The surface covered by this binder centred on two beta strands and the short turn between them, flanked by helix ends and loops that mixed charged side chains with exposed hydrophobic ones. It belonged to the target, a restriction endonuclease type IV Mrr domain-containing protein, and the binder was an antibody Fv. Nothing was measured at the bench: all structures and outcomes here were computed.

Target sequence: MNRSLPESQEHQDLVSMMVRHFEKEGYTAINADIPGMTKPAIIYGTNRNHVPDLTAMKSSTFIILEAETSDTILDDHTTSQWSLFADAARKAGGEFHVVVPKGSRSVAEQRAANLGISIDTIWTPK

Starting design: VH: EVQLVESGGGLVQPGGSLRLSCAASGYDISIAPTNWVRQAPGKGLEWMGWIFGNADMDIYADSVKGRFTFSLDTSKSTAYLQMNSLRAEDTAVYYCARPERKNSLGYWGQGTLVTVSS VL: DIQMTQSPSSLSASVGDRVTITCKASQNINNYLAWYQQKPGKAPKALIYSASTLHSGVPYRFSGSGSGTDFTLTISSLQPEDFATYYCQQAYNNPLTFGQGTKVEIK

This is the structural model for those sequences.
Amino acid sequence: MNRSLPESQEHQDLVSMMVRHFEKEGYTAINADIPGMTKPAIIYGTNRNHVPDLTAMKSSTFIILEAETSDTILDDHTTSQWSLFADAARKAGGEFHVVVPKGSRSVAEQRAANLGISIDTIWTPK
Amino acid sequence: EVQLVESGGGLVQPGGSLRLSCAASGYDISIAPTNWVRQAPGKGLEWMGWIFGNADMDIYADSVKGRFTFSLDTSKSTAYLQMNSLRAEDTAVYYCARPERKNSLGYWGQGTLVTVSS
Amino acid sequence: DIQMTQSPSSLSASVGDRVTITCKASQNINNYLAWYQQKPGKAPKALIYSASTLHSGVPYRFSGSGSGTDFTLTISSLQPEDFATYYCQQAYNNPLTFGQGTKVEIK
């Protein structure tokens, strides 16, 4: 997770938005790294381990979702997280998703392309 | 490199119990859902449910809910299917399988036969 | 629950024939559909995922099409090794469900 400090409110709002959206769309096993919810399981990597912001199941499809604010999309920490989570989702037969603020979709798309990472869905607030 | 091997099938009387194993190699069993699928002799495929360690979740088809229980032993990279209150209609080859691409079950074990008969 | 209905339940065809198998979902499943081939005494083999994408190593004579509720598996030129039973499966919502199967026999 980006930050040696508490998560920004914007970051938490993005995660909370996705929790409610997934609940409305019938996703199950929704775990989220926000107050009042069960944290997602840690994902182990070769160099670093990371806890996703949100995991869920759509039917038998495992979803790993990461939230980024406009100021964190380009961080080295985000590179480590996205690389690990995209690989983990692929191995599970699942999907890697990202949620970013309105206006940040193209930056996230470009970052994923630069990293050679496949993101199955990029979400933005309406 | 991914392999799944079922074991534990056999002959059992109605009302009896049996535990099947699904040993996974080439990956940590917790990272992917382990699906259980059965096939009665001469019949089609029936999905029974799955267990997924990383989601801390298991799901059962209605036909087996309450009688069958999935579990994992991650230290042995093995999934288990506990079958209780067995009936003649539970006679089938039992497969374990996991996704390869999206929700498509690309890795299957060879199956283990369970025969429920007096 | 989403029911998957395949047709036909069986067919006989000659080597070289074009074979078409259909699968109908009881409700919209977008493209969350897989096709499997099963030979006697063997576990199923995945052929197609996401309705139309071939798994690696699957011959190009196999193709899948459709979205929503109506799906088709086509074998453009049937080969002797293609006699098998074919299943569709929806992967949209729990419980996951298979079609009842289509047995393809070679004359």

Binder residues carry the prefix H: (heavy chain) or L: (light chain), and target residues carry none. Numbering runs sequentially along each chain rather than by an antibody scheme.

At the start, H:W50 and H:F52 in CDR-H2 lay against the target's M57, CDR-H3 supplied polar contacts, and L:Y92 in CDR-L3 rested on K58.

The first variant carried H:A32I, in CDR-H1, where the alanine only grazed A92. It ranked far lower than the starting design, and the complex could not be modelled with confidence. A branched isoleucine probably needed more room than this helix end offered.

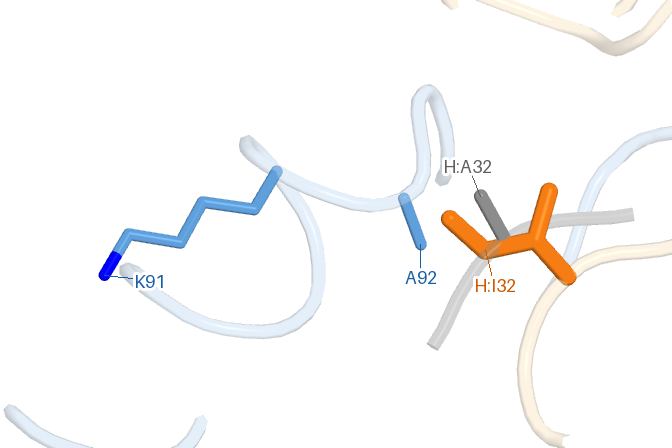
H:A32I near K91 and A92, with the old side chain gray, the new one orange and target residues blue. In every panel, a dashed line is a polar contact in that particular model; a bond that most other predictions lack is treated as absent in the text.

Next, H:P99T was paired with L:Y32Q. The CDR-H3 proline had brushed A92 and G93, and the CDR-L1 tyrosine had brushed K58. The result was a large predicted loss, with no reliable binding geometry. Losing either the proline's rigidity or the tyrosine's flat ring might have been responsible.

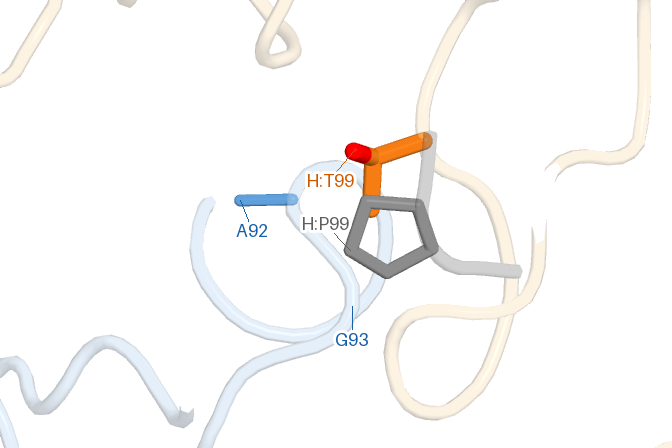
H:P99T beside the target's A92 and G93.

H:I31P replaced a CDR-H1 isoleucine in faint contact with K91 and A92. The swap was predicted to be harmless but no improvement, so the starting design stayed. Proline just reached A92, while H:S30 settled against K91 and H:D28 formed a salt bridge with it. H:D28 also came near the like-charged D87, which may have offset those gains.

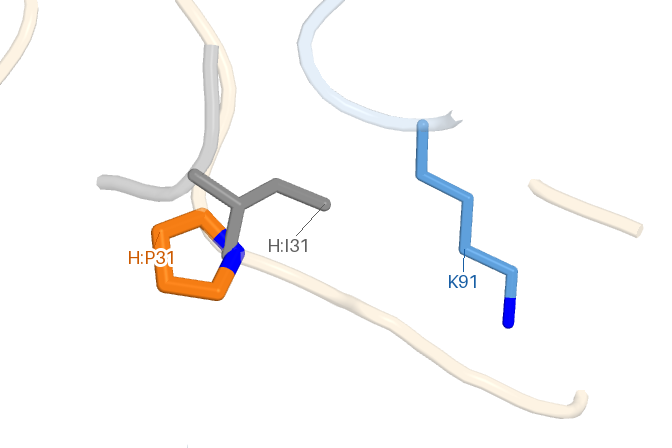
H:I31P with the target's K91.

H:K102D reversed the charge of a CDR-H3 lysine that formed salt bridges with E95 and D120. This was predicted to be very harmful, and the binder could no longer be placed reliably. An aspartate facing those carboxylates would likely have been repelled.

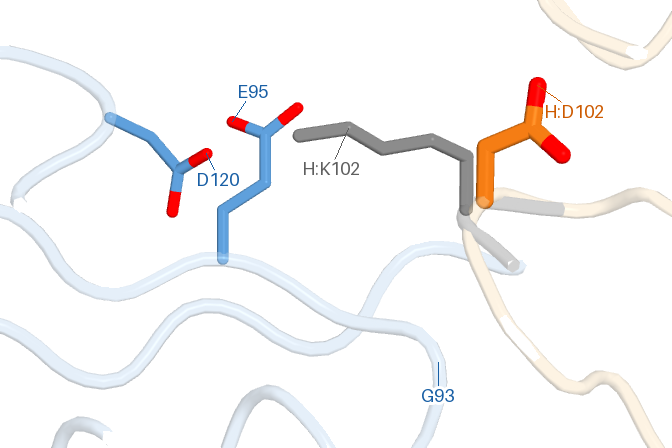
H:K102D laid onto the earlier design's pose, with G93, E95 and D120.

Another variant combined H:F52Q with H:R98L. The phenylalanine had lain against M57 and F62, and the CDR-H3 arginine had hydrogen-bonded to the backbone of K91. It ranked far below the starting design and gave no dependable structure. Glutamine is a poor match for a hydrophobic patch, and a leucine side chain cannot donate a hydrogen bond, so either swap could have done the damage.

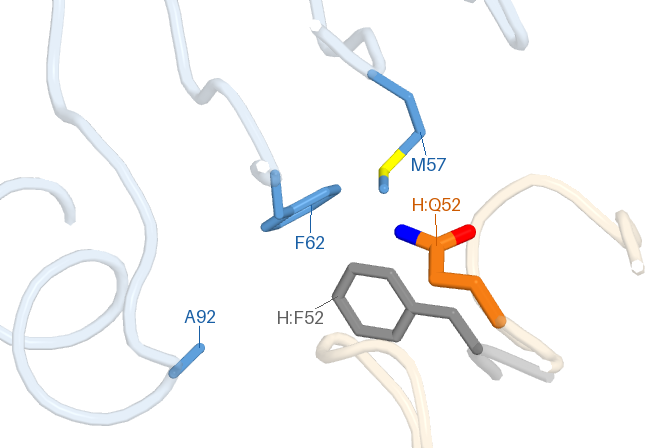
H:F52Q among the target's M57, F62 and A92.

H:K102G, H:N103S and L:N94D were then made together. The lysine had paired with E95 and D120, H:N103 had hydrogen-bonded to T61, and L:N94 in CDR-L3 had skimmed S59. The variant ranked higher and became the best design so far, carrying all three swaps forward.

L:D94 now sat against S59 and hydrogen-bonded to it, and H:P99 closed onto G93. H:G102 only grazed T61, and H:S103 had no stable partner. The lysine's salt bridges were therefore dispensable in this combination, which suggested that H:K102D had suffered more from the added aspartate than from the missing lysine. A firmer hold on S59 and a more pliable CDR-H3 may both have helped.

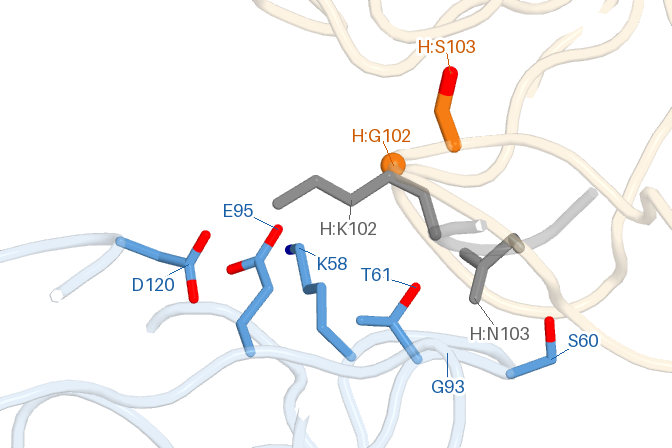
H:K102G and H:N103S, with K58, S60, T61, G93, E95 and D120.

On that background came H:I31T, H:P33L and L:Y92S. In CDR-H1, the isoleucine had rested on K91 and the proline on M57, while the light-chain tyrosine had lain along K58 with a backbone hydrogen bond to it. A large predicted loss followed, and no trustworthy complex emerged. The smaller polar residues may have given up packing against the lysines, or leucine may have reshaped CDR-H1; the effects could not be separated.

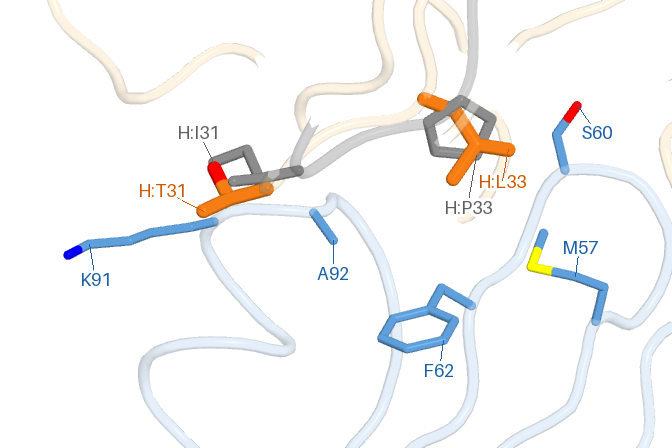
H:P33L and H:I31T, with M57, S60, F62, K91 and A92 of the target.

L:D94S changed only the aspartate that leaned on S59 and hydrogen-bonded to it. It ranked lower than the best design so far. Serine made only a glancing contact with S59, and the hydrogen bond was gone. The longer carboxylate seemed better placed to accept that bond, supporting a role for L:N94D in the earlier gain.

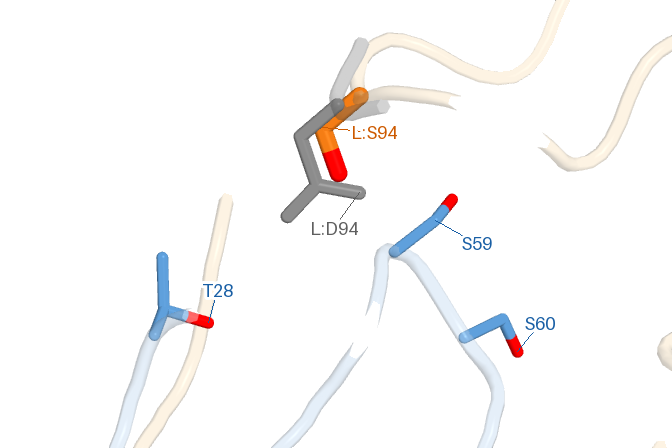
L:D94S near T28, S59 and S60.

H:I31Y put an aromatic ring where isoleucine had rested on K91. The swap was predicted to be harmful. Tyrosine lost that packing and merely brushed A92, perhaps because it was too long to lie against the hydrocarbon stem of the lysine. The compact proline tolerated in the starting design fitted this reading.

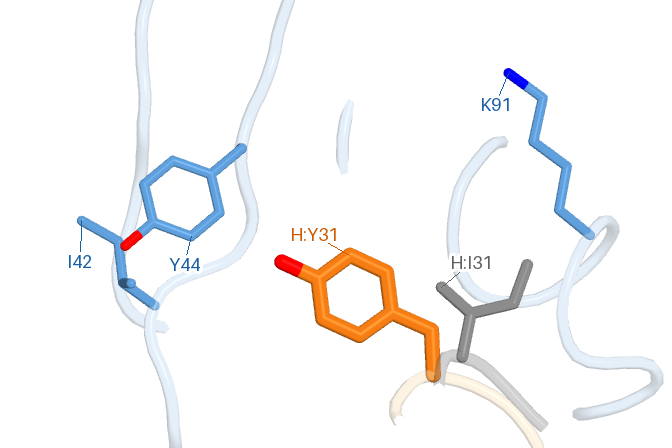
H:I31Y with I42, Y44 and K91.

In CDR-L3, L:L96Q replaced a leucine that scarcely reached S59 and S60. This brought a predicted gain, and the variant became the best design so far. Glutamine hydrogen-bonded to both serines, while S60 also gained packing from H:P33 and a hydrogen bond from H:N35. An amide can both donate and accept hydrogen bonds, so it probably satisfied this polar turn as leucine could not.

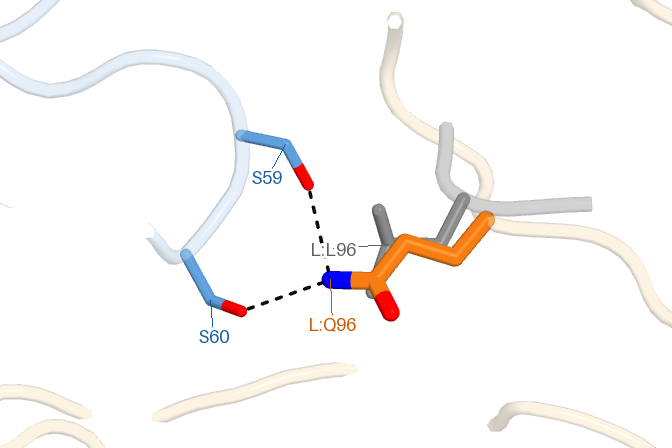
L:L96Q beside S59 and S60.

The next variant joined H:F52Y, H:P99I and L:Y92K. The old residues had met M57 and F62, G93, and K58, respectively. Together the swaps were predicted to be very harmful. H:Y52 kept the same partners, and H:I99 spread over S60, T61 and G93, but H:N35 lost its hydrogen bond to S60. L:K92 gave up the packing and backbone bond at K58, making only faint contact with E25, K58 and S59. Crowding at the turn and placing lysine beside lysine were both plausible causes.

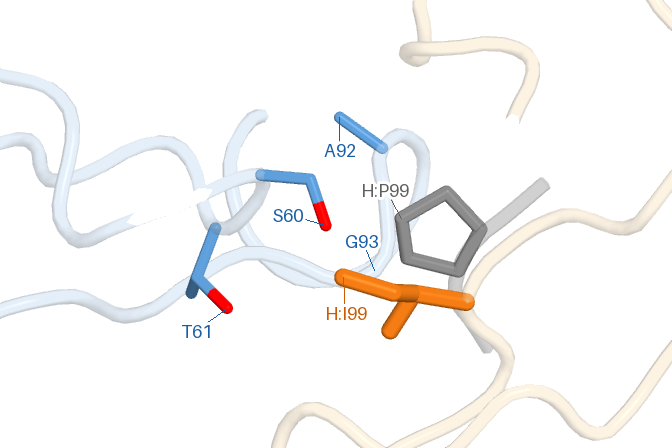
H:P99I with S60, T61, A92 and G93.

H:W50F was tried with L:N93I and L:D94Y. The tryptophan had covered M57, S59 and S60, the asparagine had grazed K58 and S59, and the aspartate had hydrogen-bonded to S59. This variant ranked far lower, leaving no credible structure to inspect. Bulkier, less polar residues in CDR-L3 may have disrupted the hold on S59, though this variant alone could not assign blame.

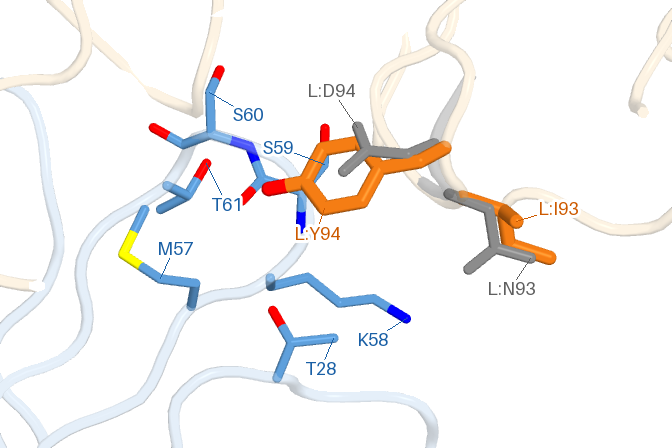
L:D94Y and L:N93I laid onto the earlier design's pose, with the target's T28 and M57 through T61.

H:N54D and L:Y92N altered a CDR-H2 asparagine with no lasting target contact and the tyrosine lying along K58. The ranking hardly moved, and neither swap was kept. H:D54 likewise found no partner, while L:N92 lost the packing but retained the backbone hydrogen bond to K58. That bond may have mattered more than the ring.

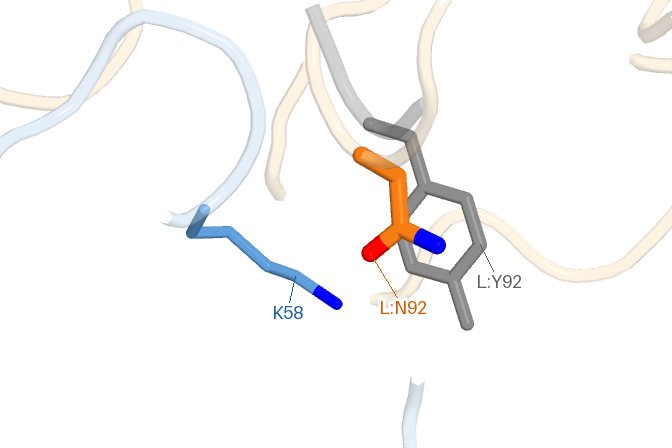
L:Y92N next to K58.

Then came H:I31T, H:P33N and L:D94Y, at positions that had rested on K91, rested on S60 and hydrogen-bonded to S59, respectively. The predicted loss was large, and the binder's placement became uncertain. L:D94Y had now appeared in two steep losses, making it a suspect, but the CDR-H1 swaps could also have contributed.

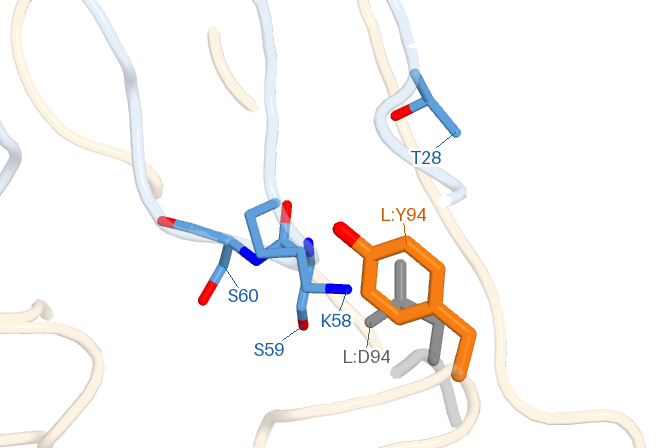
L:D94Y laid onto the earlier design's pose, with T28, K58, S59 and S60.

H:A55L and L:Y32W enlarged a CDR-H2 alanine that had no steady partner and the CDR-L1 tyrosine that by now leaned on K58. The pair was predicted to be helpful, and both swaps entered the best design so far. H:L55 joined H:F52 against M57 and F62, L:W32 spanned K58 and T61, and L:N30 gained a hydrogen bond to E25. Covering more nonpolar surface probably explained the gain, although neither swap was tested alone.

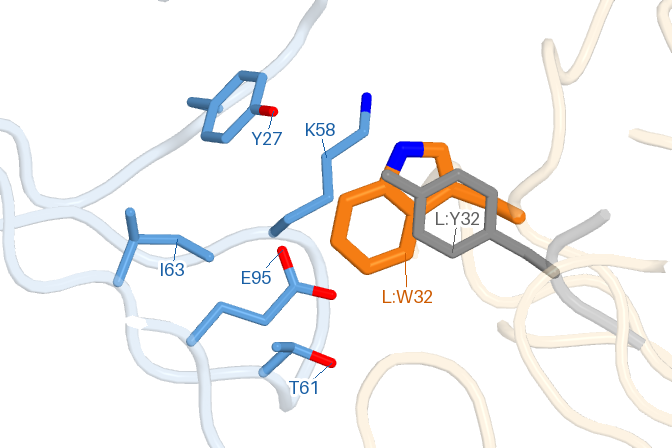
L:Y32W with Y27, K58, T61, I63 and E95.

H:W50F, now on its own, shrank the ring covering M57, S59 and S60. It ranked about level with the best design so far, and tryptophan was retained. Phenylalanine reached the same residues, and H:M57 came to lie against the target's M57. Either aromatic seemed to suffice, which pointed to the light-chain swaps in the earlier variant containing H:W50F, although the background had since changed.

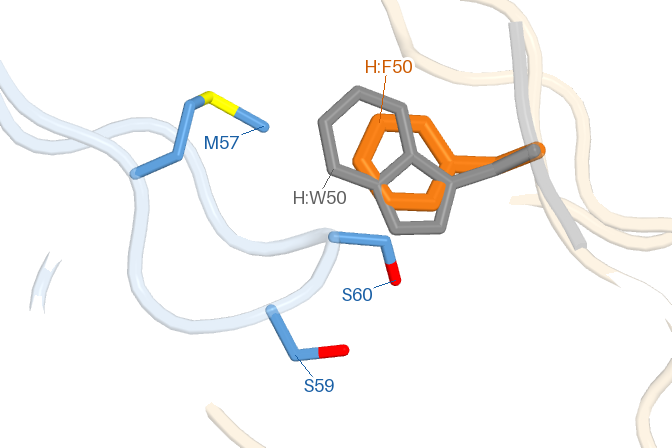
H:W50F with the target's M57, S59 and S60.

The best design overall carried H:A55L, H:K102G, H:N103S, L:Y32W, L:N94D and L:L96Q. It ranked far higher than the starting design, and its interface was predicted with confidence.

Final design: VH: EVQLVESGGGLVQPGGSLRLSCAASGYDISIAPTNWVRQAPGKGLEWMGWIFGNLDMDIYADSVKGRFTFSLDTSKSTAYLQMNSLRAEDTAVYYCARPERGSSLGYWGQGTLVTVSS VL: DIQMTQSPSSLSASVGDRVTITCKASQNINNWLAWYQQKPGKAPKALIYSASTLHSGVPYRFSGSGSGTDFTLTISSLQPEDFATYYCQQAYNDPQTFGQGTKVEIK

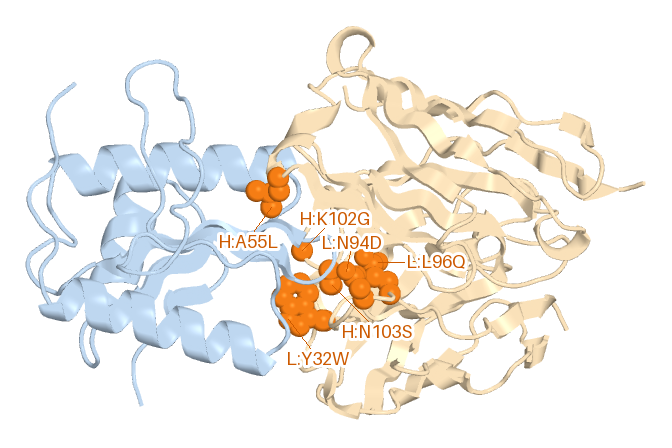
The whole final complex, with the target pale blue, the binder pale orange and side chains that differ from the start as orange spheres.

For this target, the predictions favored polar partners at the S59 and S60 turn: aspartate at L:94, glutamine at L:96 and asparagine at H:35. Beside it, they favored hydrophobic cover for M57 and F62, from phenylalanine at H:52 and leucine at H:55, with either tryptophan or phenylalanine at H:50 reaching from M57 to the turn. Around K58, the preferred arrangement had a broad ring at L:32 and a backbone hydrogen bond from L:92, with L:N30 and L:Y92 also bonding to E25.

Near K91 through G93, the predictions favored modest side chains at H:31 and H:32, and the best design kept H:R98 bonded to the K91 backbone. It also kept prolines at H:33 and H:99, and its glycine at H:102 made a backbone hydrogen bond to T61. The clearest things to avoid were extra bulk at H:31 or H:32, an acid at H:102 facing E95 and D120, and loss of the aspartate at L:94. Replacing the prolines or H:R98, or putting glutamine at H:52, also looked unfavorable, though only in combination with other swaps.